# Varying a nanobody against a Butyrivibrio PilZ domain-containing protein

The target is a PilZ domain-containing protein from unclassified Butyrivibrio.

Target sequence: MNITALAQGTELTVSTLIDNMPVNIKTKAISVMDDSLLVGPLKYHGQPIPAATQATAIAKMPSGISINFHLESVIPYENWNDTYYLLKGTEAISDADNQRKAERYVINALSKAVINHVTTTSAIIYDISIRGLSLLLGKSATAKAGDTIRLTFKPAGYTKAFEMNLTVVRNFKIGTYDAVGCKMRGIDSQLMTYILSVKKQKDEIKRAQSLSMVTVHDESAQDESNAVVQ

Starting nanobody, numbered sequentially rather than by an antibody scheme: DVQLVESGGGLVQPGGSLRLSCAASGFTFSKAGLGWFRQAPGKEREFIGSILAIGTKHFYAVSEKGRFTISRDNSKNTLYLQMNSLRPEDTAVYYCAALIRLTPTDYTDYWGQGTLVTVSS

Computed backbone of the complex, before any changes:
Amino acid sequence: MNITALAQGTELTVSTLIDNMPVNIKTKAISVMDDSLLVGPLKYHGQPIPAATQATAIAKMPSGISINFHLESVIPYENWNDTYYLLKGTEAISDADNQRKAERYVINALSKAVINHVTTTSAIIYDISIRGLSLLLGKSATAKAGDTIRLTFKPAGYTKAFEMNLTVVRNFKIGTYDAVGCKMRGIDSQLMTYILSVKKQKDEIKRAQSLSMVTVHDESAQDESNAVVQ
Amino acid sequence: DVQLVESGGGLVQPGGSLRLSCAASGFTFSKAGLGWFRQAPGKEREFIGSILAIGTKHFYAVSEKGRFTISRDNSKNTLYLQMNSLRPEDTAVYYCAALIRLTPTDYTDYWGQGTLVTVSS
């Protein structure tokens, strides 16, 4: 989601470093300009903040859901009465996982599942973490919360298959496919090593593509952004 | 040459109305920020309101609640200030201003010579 998709009046909290101190500043969306979102003033100790090339924003949607953005640009837009800001950014993918205890990696791996010690089916591991995974089951197979799954898969480049013992915790959909969310009942050292290697590969790609960096440890005192009248 | 010429000032009684005009030339009117200010004797210049040009859109920022209205006519390159329910404390020199941007951070402002508004019985 691009930040320009936010509606006028959407409340945002912009997080950035000022003098190596993390600060959080509230503002509101005003209007879209090309690939930027104009927002109200951003002030720290009564002063407009400097331009930034890395920051984050949290938008509070009318539904009560918060959406996190990586900001690649925070540029002052000075007017006689105040300093407004132009924001460029996109939704931060990893921040949507705050409710999970471990980071998940999309792998789309073919596997074999034995459900409740009885039903054998093919399955696709959509994503994986050290704590759990999501499975796409074949159309002839079903599973529900509380079911057990013994899952076997062999990643490319490995000579032996991994075996995992899973408990189904929820049902959901990925596109048109039925999916189950599973937690691991344990993890062996070889599987841990595999997951960490996937993390390392994904982290290397992410560093090459992303310049976003935001540090927010404590909220700093900040005045509310000024209202904009049409 | 950028030029801004205010007109429509004069003497008006309390409770009256007045419409100021600002004729603009020497720049692309529809792409500039436009604003009204006033300066009462012995006081600092005070922001009244402005029109911000943001790509093809415009939005208004004003300081006065409900008595003053800023408008523009691009066909005449003219900015207007409609003032209603005038009070003696509205007595000031009223200035038109333009803010011409090369980039969001690289800009120049220009000011008119002002027009005097006197509100007195």

All structures and changes in binding described here are computed predictions, and none has been checked by experiment.

## Design 1: position 105

With methionine in place of Thr105 in the binder's CDR3, predicted binding is essentially unchanged. Threonine rests against the target's Pro76, while the longer methionine also reaches Ile75 and the binder shifts position. The added hydrophobic contact brings no clear gain, so the starting design remains the reference for comparison.

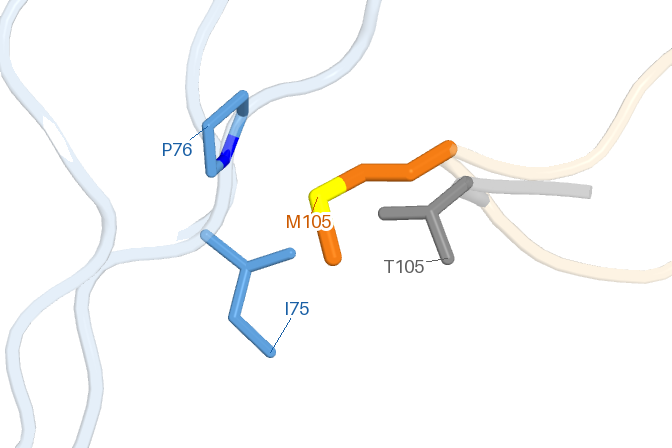
Methionine (orange) in place of Thr105 (gray) beside target Ile75 and Pro76 (blue), with the old binder laid onto the new pose. Throughout, dashed lines are the polar contacts of just the one model drawn; the description keeps to bonds found in a majority of the models.

## Design 2: positions 59 and 97

Tyrosine in place of Phe59 and leucine in place of Ala97 greatly reduce predicted binding. In the reference, Phe59 of CDR2 lies against the target's Ile30, Leu38 and Tyr84, and Ala97 of CDR3 against its Trp80. The variant cannot be placed reliably. A hydroxyl may suit that largely nonpolar patch poorly, or leucine may crowd the tryptophan, but the effects cannot be separated. Neither substitution is kept.

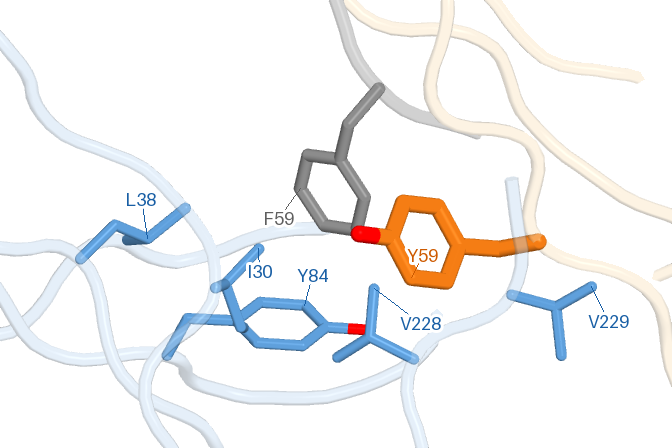
Tyrosine in place of Phe59, overlaid on the reference pose near target Ile30, Leu38 and Tyr84.

## Design 3: positions 33 and 99

This design puts aspartate in place of Gly33 and methionine in place of Leu99, and predicted binding improves. Gly33 in CDR1 only grazes the target's Trp80, whereas aspartate lies against target Tyr77 and hydrogen-bonds to it and to Asn79. In CDR3, the flexible methionine keeps leucine's contact with target Trp80 and adds Asn79.

The binder also moves: its Lys57 reaches the target's Gln8 and Ile30, while its Leu52 leaves target Tyr77, Asn79 and Tyr84. The new polar contacts may explain the gain, though neither substitution can be credited alone. Both enter the new reference.

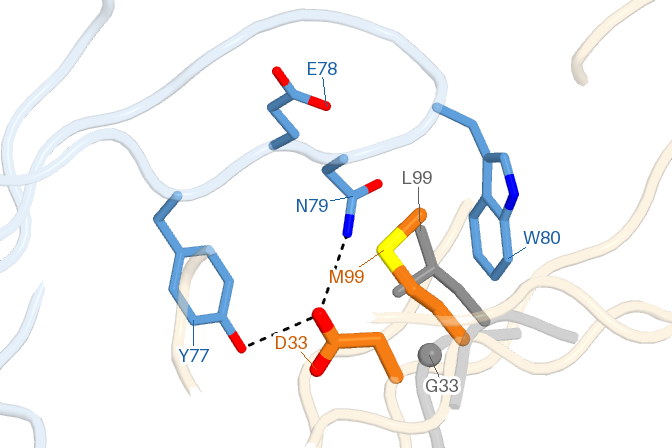
Aspartate in place of Gly33 and methionine in place of Leu99, with target Tyr77, Glu78, Asn79 and Trp80.

## Design 4: position 104

Methionine in place of Pro104 reduces predicted binding. This CDR3 proline touches the target's Leu86, and methionine touches Tyr77 as well, but the binder's Lys57 loses its hold on target Gln8 and Ile30. Proline's rigid ring may support a loop shape that matters more than the extra packing. The reference stays.

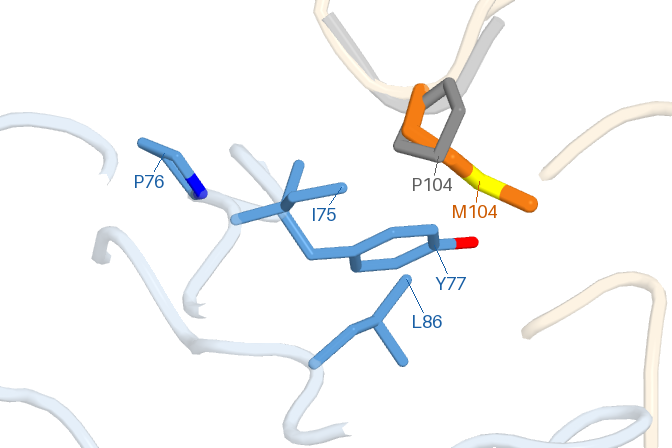
Methionine in place of Pro104, near target Ile75, Pro76, Tyr77 and Leu86.

## Design 5: position 35

With serine in place of Gly35, predicted binding is sharply reduced. The CDR1 glycine just brushes the target's Trp80, and the variant has no dependable modelled position. Glycine's lack of a side chain may leave room that the large indole ring needs. Gly35 is retained.

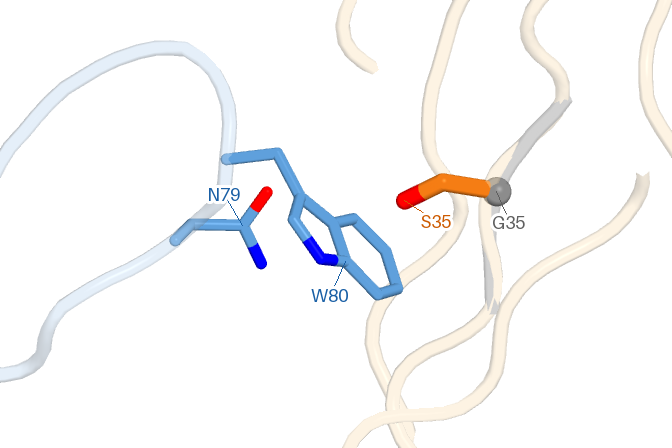
Serine in place of Gly35, overlaid on the reference pose beside target Asn79 and Trp80.

## Design 6: positions 97 and 104

Leucine in place of Ala97, together with tyrosine in place of Pro104, reduces predicted binding. The original CDR3 residues meet the target's Trp80 and Leu86, respectively, but the new complex is too uncertain to assign contacts. Both substitutions add bulk, so crowding is plausible at either site. Neither is carried forward.

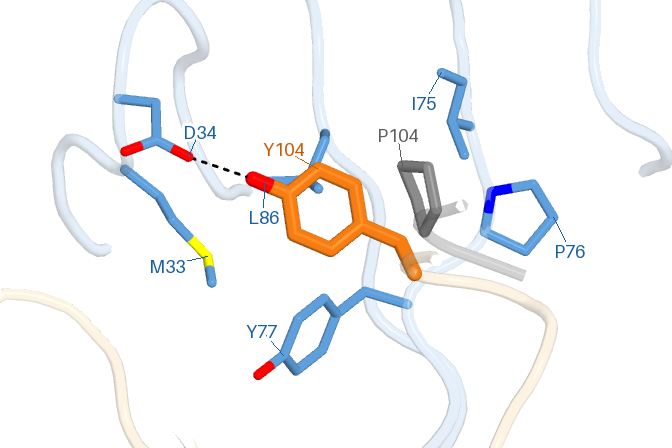
Tyrosine in place of Pro104, with target residues including Pro76, Tyr77 and Leu86.

## Design 7: positions 101 and 107

When CDR3 carries tyrosine in place of Arg101 and serine in place of Tyr107, predicted binding is greatly reduced. Arg101 lies along the target's Tyr77 and hydrogen-bonds to it and to the backbone of Glu78. The binder's Tyr107 both presses against and hydrogen-bonds to that glutamate. No trustworthy pose emerges, perhaps because the replacements lack the reach and geometry to grip this target strand. The reference stands.

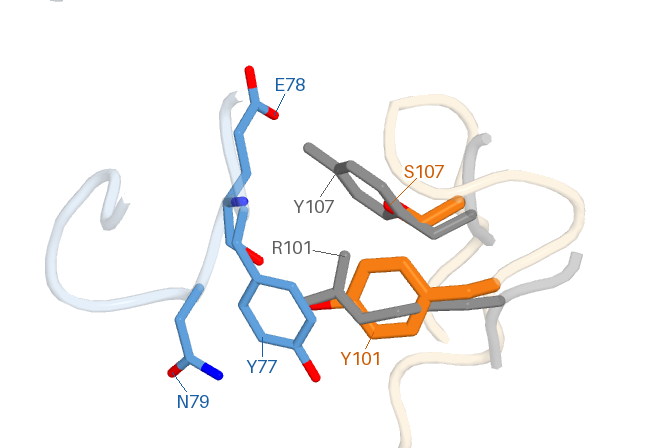
Tyrosine in place of Arg101 and serine in place of Tyr107, overlaid on the reference pose by target Tyr77, Glu78 and Asn79.

## Design 8: position 57

Valine in place of Lys57 in CDR2 greatly improves predicted binding. Lysine hydrogen-bonds to the target's Gln8 and touches Ile30 and Ser31, while valine keeps only the Ile30 contact. Elsewhere, the binder's Leu52 and Pro104 settle against target Tyr77, and its Asp33 loses the hydrogen bond to target Asn79.

A compact nonpolar side chain may suit the neighboring isoleucine better than a flexible, charged one, and let the loops sit more closely. A design can therefore give up hydrogen bonds and still rank higher. This one becomes the reference.

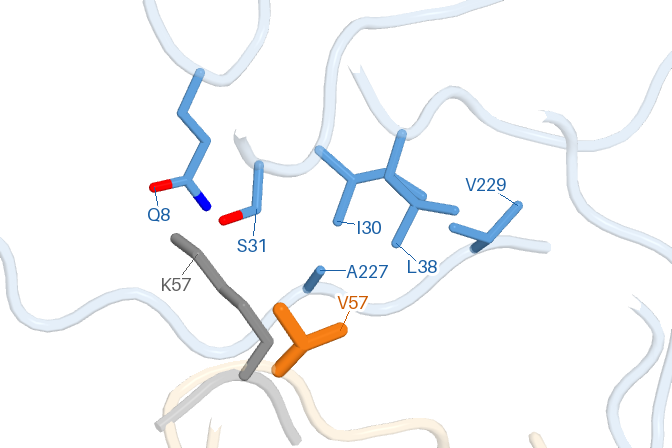
Valine in place of Lys57, with target residues including Gln8, Ile30 and Ser31.

## Design 9: positions 35 and 105

With alanine in place of Gly35 and valine in place of Thr105, predicted binding is reduced. Alanine now presses on the target's Trp80, as does the binder's Asp33, while valine touches target Pro76 as threonine does. The contacts show no obvious loss. Crowding of the tryptophan would fit design 5, but valine may also contribute. Both substitutions are dropped.

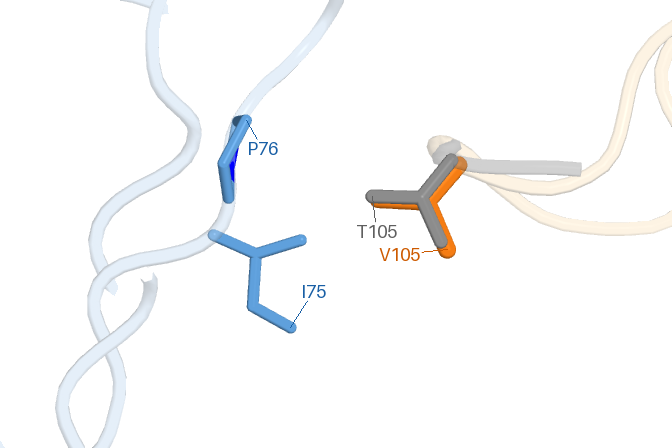
Valine in place of Thr105, beside target Ile75 and Pro76.

## Design 10: positions 35 and 104

Methionine in place of both Gly35 and Pro104 strongly reduces predicted binding. In the reference, the glycine skims the target's Trp80 and the proline meets its Tyr77 and Leu86. The variant's placement is unresolved. Methionine at 104 is already unfavorable alone in design 4, and a long side chain at 35 probably adds crowding. The reference is kept.

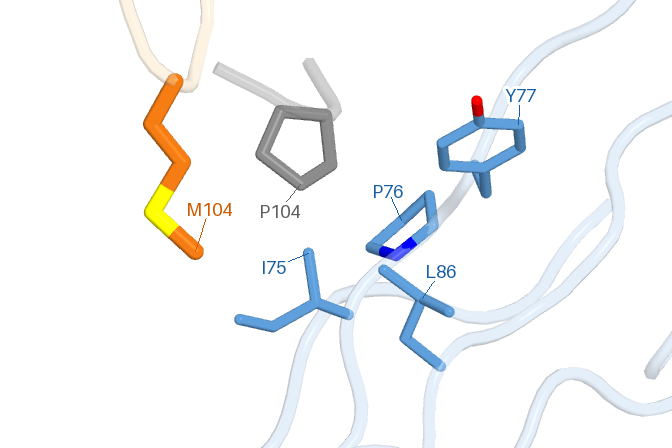
Methionine in place of Pro104, overlaid on the reference pose near target Pro76, Tyr77 and Leu86.

## Design 11: position 58

Threonine in place of His58 leaves predicted binding about the same. The CDR2 histidine makes only glancing contact with the target's Asn226, Ala227 and Val228, and threonine is similarly loose against Val228 and Gln230. Neither side chain appears to contribute much, and His58 stays.

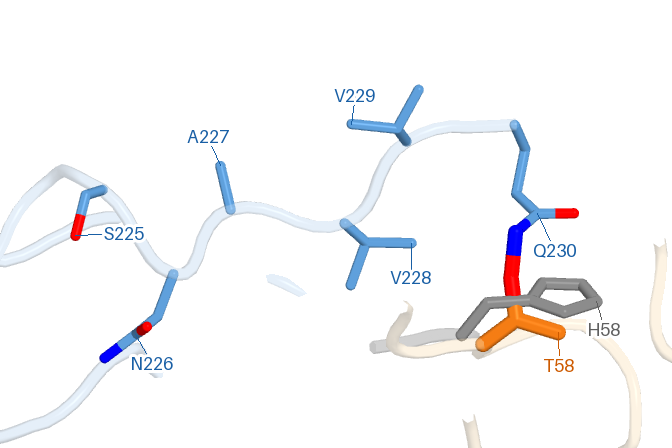
Threonine in place of His58, alongside target Ser225 through Gln230.

## Design 12: position 50

With glycine in place of Ser50 in CDR2, predicted binding is greatly reduced. Serine hydrogen-bonds to the target's Asn79 and nestles against Trp80, whereas glycine makes no lasting contact. The binder shifts: Leu52 gains target Asn79, Phe59 trades target Ile30 for Asn81, and Thr105 leaves target Pro76. The small hydroxyl side chain seems to help align the interface, and it is retained.

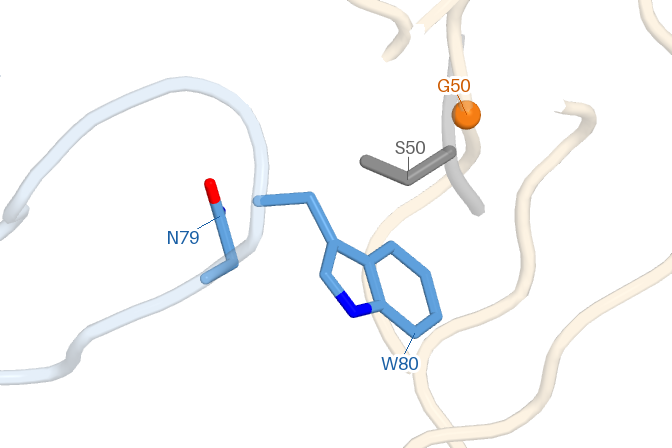
Glycine in place of Ser50, next to target Asn79 and Trp80.

## Design 13: position 109

Phenylalanine in place of Asp109 sharply reduces predicted binding. Either CDR3 side chain touches the target's Trp80, but only aspartate hydrogen-bonds to it. Tryptophan has a ring NH that a carboxylate can pair with, and aromatic packing apparently cannot replace such a partner. The reference keeps Asp109.

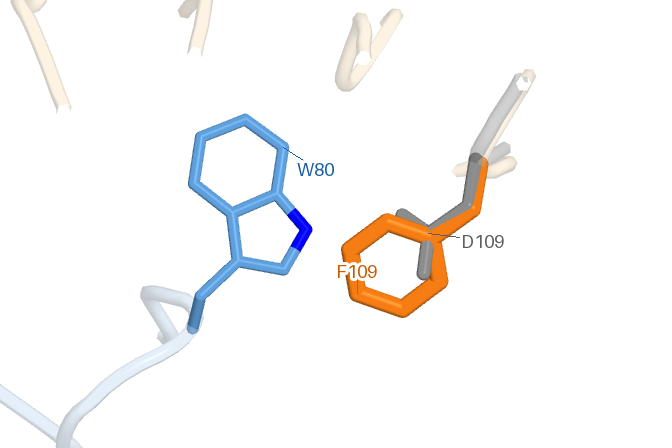
Phenylalanine in place of Asp109, beside target Trp80.

## Design 14: position 35

Here glutamate stands in place of Gly35, and predicted binding is greatly reduced. The glycine sits at the edge of the target's Trp80, and the variant yields no credible arrangement. Burying a charge could be costly, but the neutral replacements here also appear in poorer designs, making lack of space the simpler inference. Glycine stays.

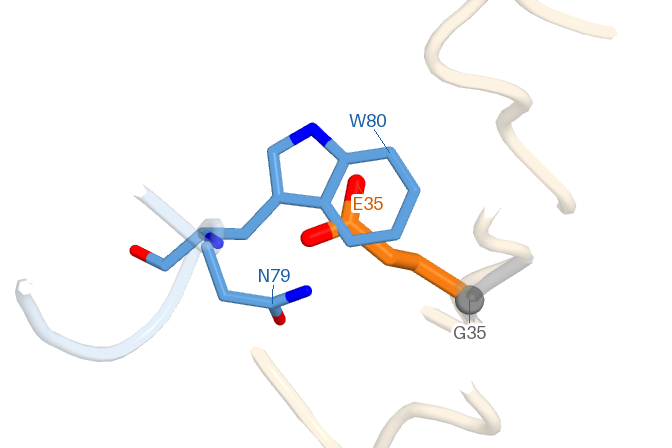
Glutamate in place of Gly35, overlaid on the reference pose near target Asn79 and Trp80.

## Design 15: positions 54 and 99

Lysine in place of Ile54 and arginine in place of Met99 improve predicted binding. In CDR2, isoleucine's contact with the target's Met33 gives way to hydrogen bonds from lysine to target Ser31 and the Val32 backbone. In CDR3, arginine keeps the contact with target Trp80, gives up Asn79 and hydrogen-bonds to the Glu78 backbone. The binder's Val57 no longer touches target Ile30.

Long side chains tipped with hydrogen-bond donors plausibly suit the backbone carbonyls of these strands, although each substitution's share is unknown. The pair is carried into the new reference.

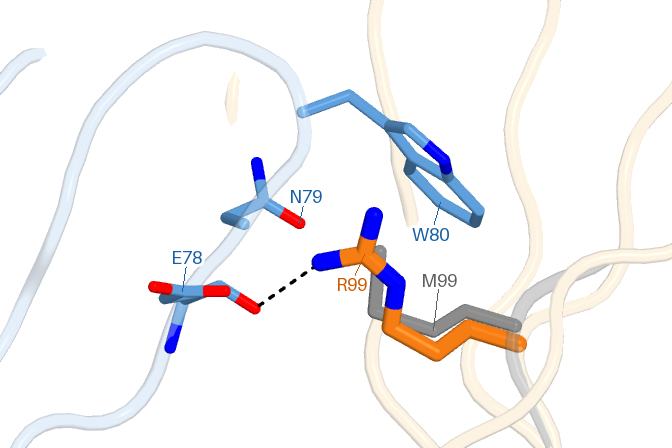
Arginine in place of Met99, with target Glu78, Asn79 and Trp80.

## Design 16: positions 52 and 107

With tyrosine in place of Leu52 and glycine in place of Tyr107, predicted binding is reduced. Leu52 in CDR2 rests on the target's Tyr77, whereas tyrosine meets its Met33 and hydrogen-bonds to its Asp34. Glycine in CDR3 loses hold of target Glu78.

The binder's Lys54 swaps its bond to the target's Val32 backbone for a salt bridge with Asp34. Binder Asp33 and Val57 gain contact with target Trp80 and Met33, respectively, but binder Arg101 loses its hydrogen bond to target Tyr77. The losses along that strand may outweigh the gains. Neither substitution is kept.

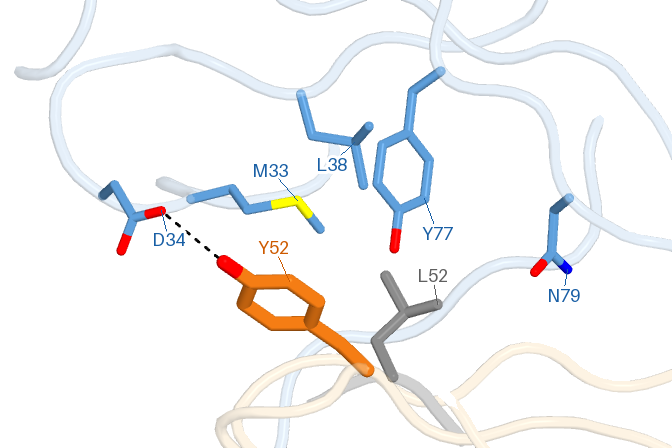
Tyrosine in place of Leu52, with target residues including Met33, Asp34 and Tyr77.

## Design 17: position 107

Proline in place of Tyr107 greatly reduces predicted binding. Tyrosine's packing and hydrogen bond with the target's Glu78 disappear, and proline finds no stable partner. The binder moves, and its Arg101 disengages from target Tyr77 and Glu78. Beyond removing a useful side chain, proline may distort CDR3. The reference stands.

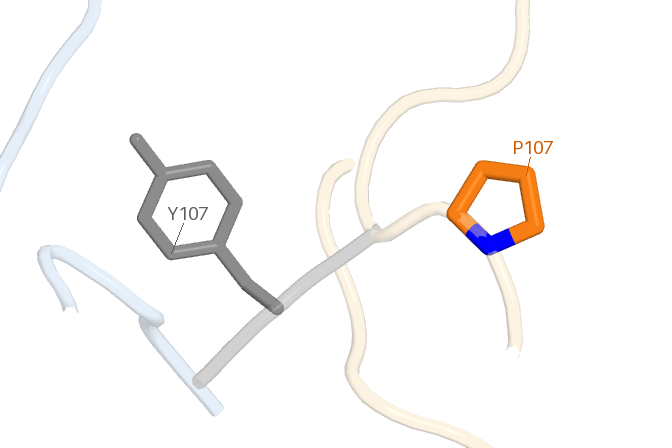
Proline in place of Tyr107, with the old binder laid onto the new pose and no target residue near enough to draw.

## The highest-ranked design

Design 15 ranks best, with predicted binding greatly improved over the start. It carries aspartate in place of Gly33, lysine in place of Ile54, valine in place of Lys57 and arginine in place of Leu99.

Its sequence: DVQLVESGGGLVQPGGSLRLSCAASGFTFSKADLGWFRQAPGKEREFIGSILAKGTVHFYAVSEKGRFTISRDNSKNTLYLQMNSLRPEDTAVYYCAARIRLTPTDYTDYWGQGTLVTVSS

Its interface is modelled with confidence and includes backbone hydrogen bonds from the binder's Thr56 and His58 to the target's Gln230 and Val228, respectively.

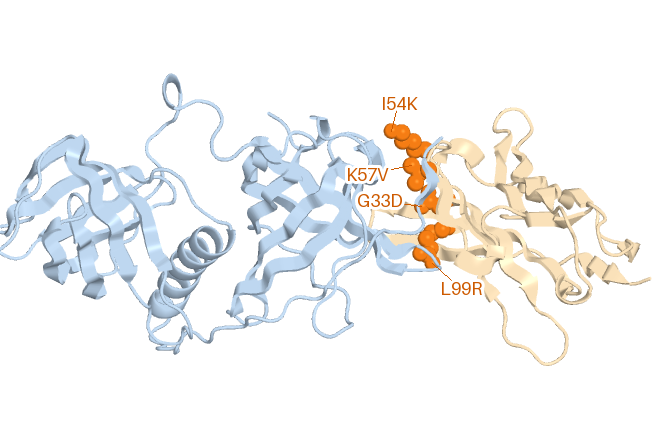
The whole final complex, with the target pale blue, the binder pale orange and side chains that differ from the start as orange spheres.

## What this target wants from a binder

The predictions favor a close-fitting pocket for the target's Trp80, lined by the binder's framework Phe37 and Phe47 and by Ala97 and Arg99. Single substitutions argue for glycine at binder position 35, a small hydroxyl side chain at 50 and a hydrogen-bond acceptor such as aspartate at 109.

Along the target's Tyr77 and Glu78, they favor hydrogen bonding from the binder's Asp33, Arg99, Arg101 and Tyr107, supported by packing from Leu52 and Pro104. In CDR2 they prefer compact valine to lysine at 57, and a long donor such as lysine at 54. The evidence for binder positions 33, 52, 54, 59, 97, 99 and 101 comes only from paired substitutions, so it is less certain.

Binder positions 58 and 105 each tolerate a substitution without predicted gain. The predictions disfavor added bulk at binder positions 35 and 97, replacement of Pro104, and removal of the hydrogen-bonding side chains at 50, 107 and 109.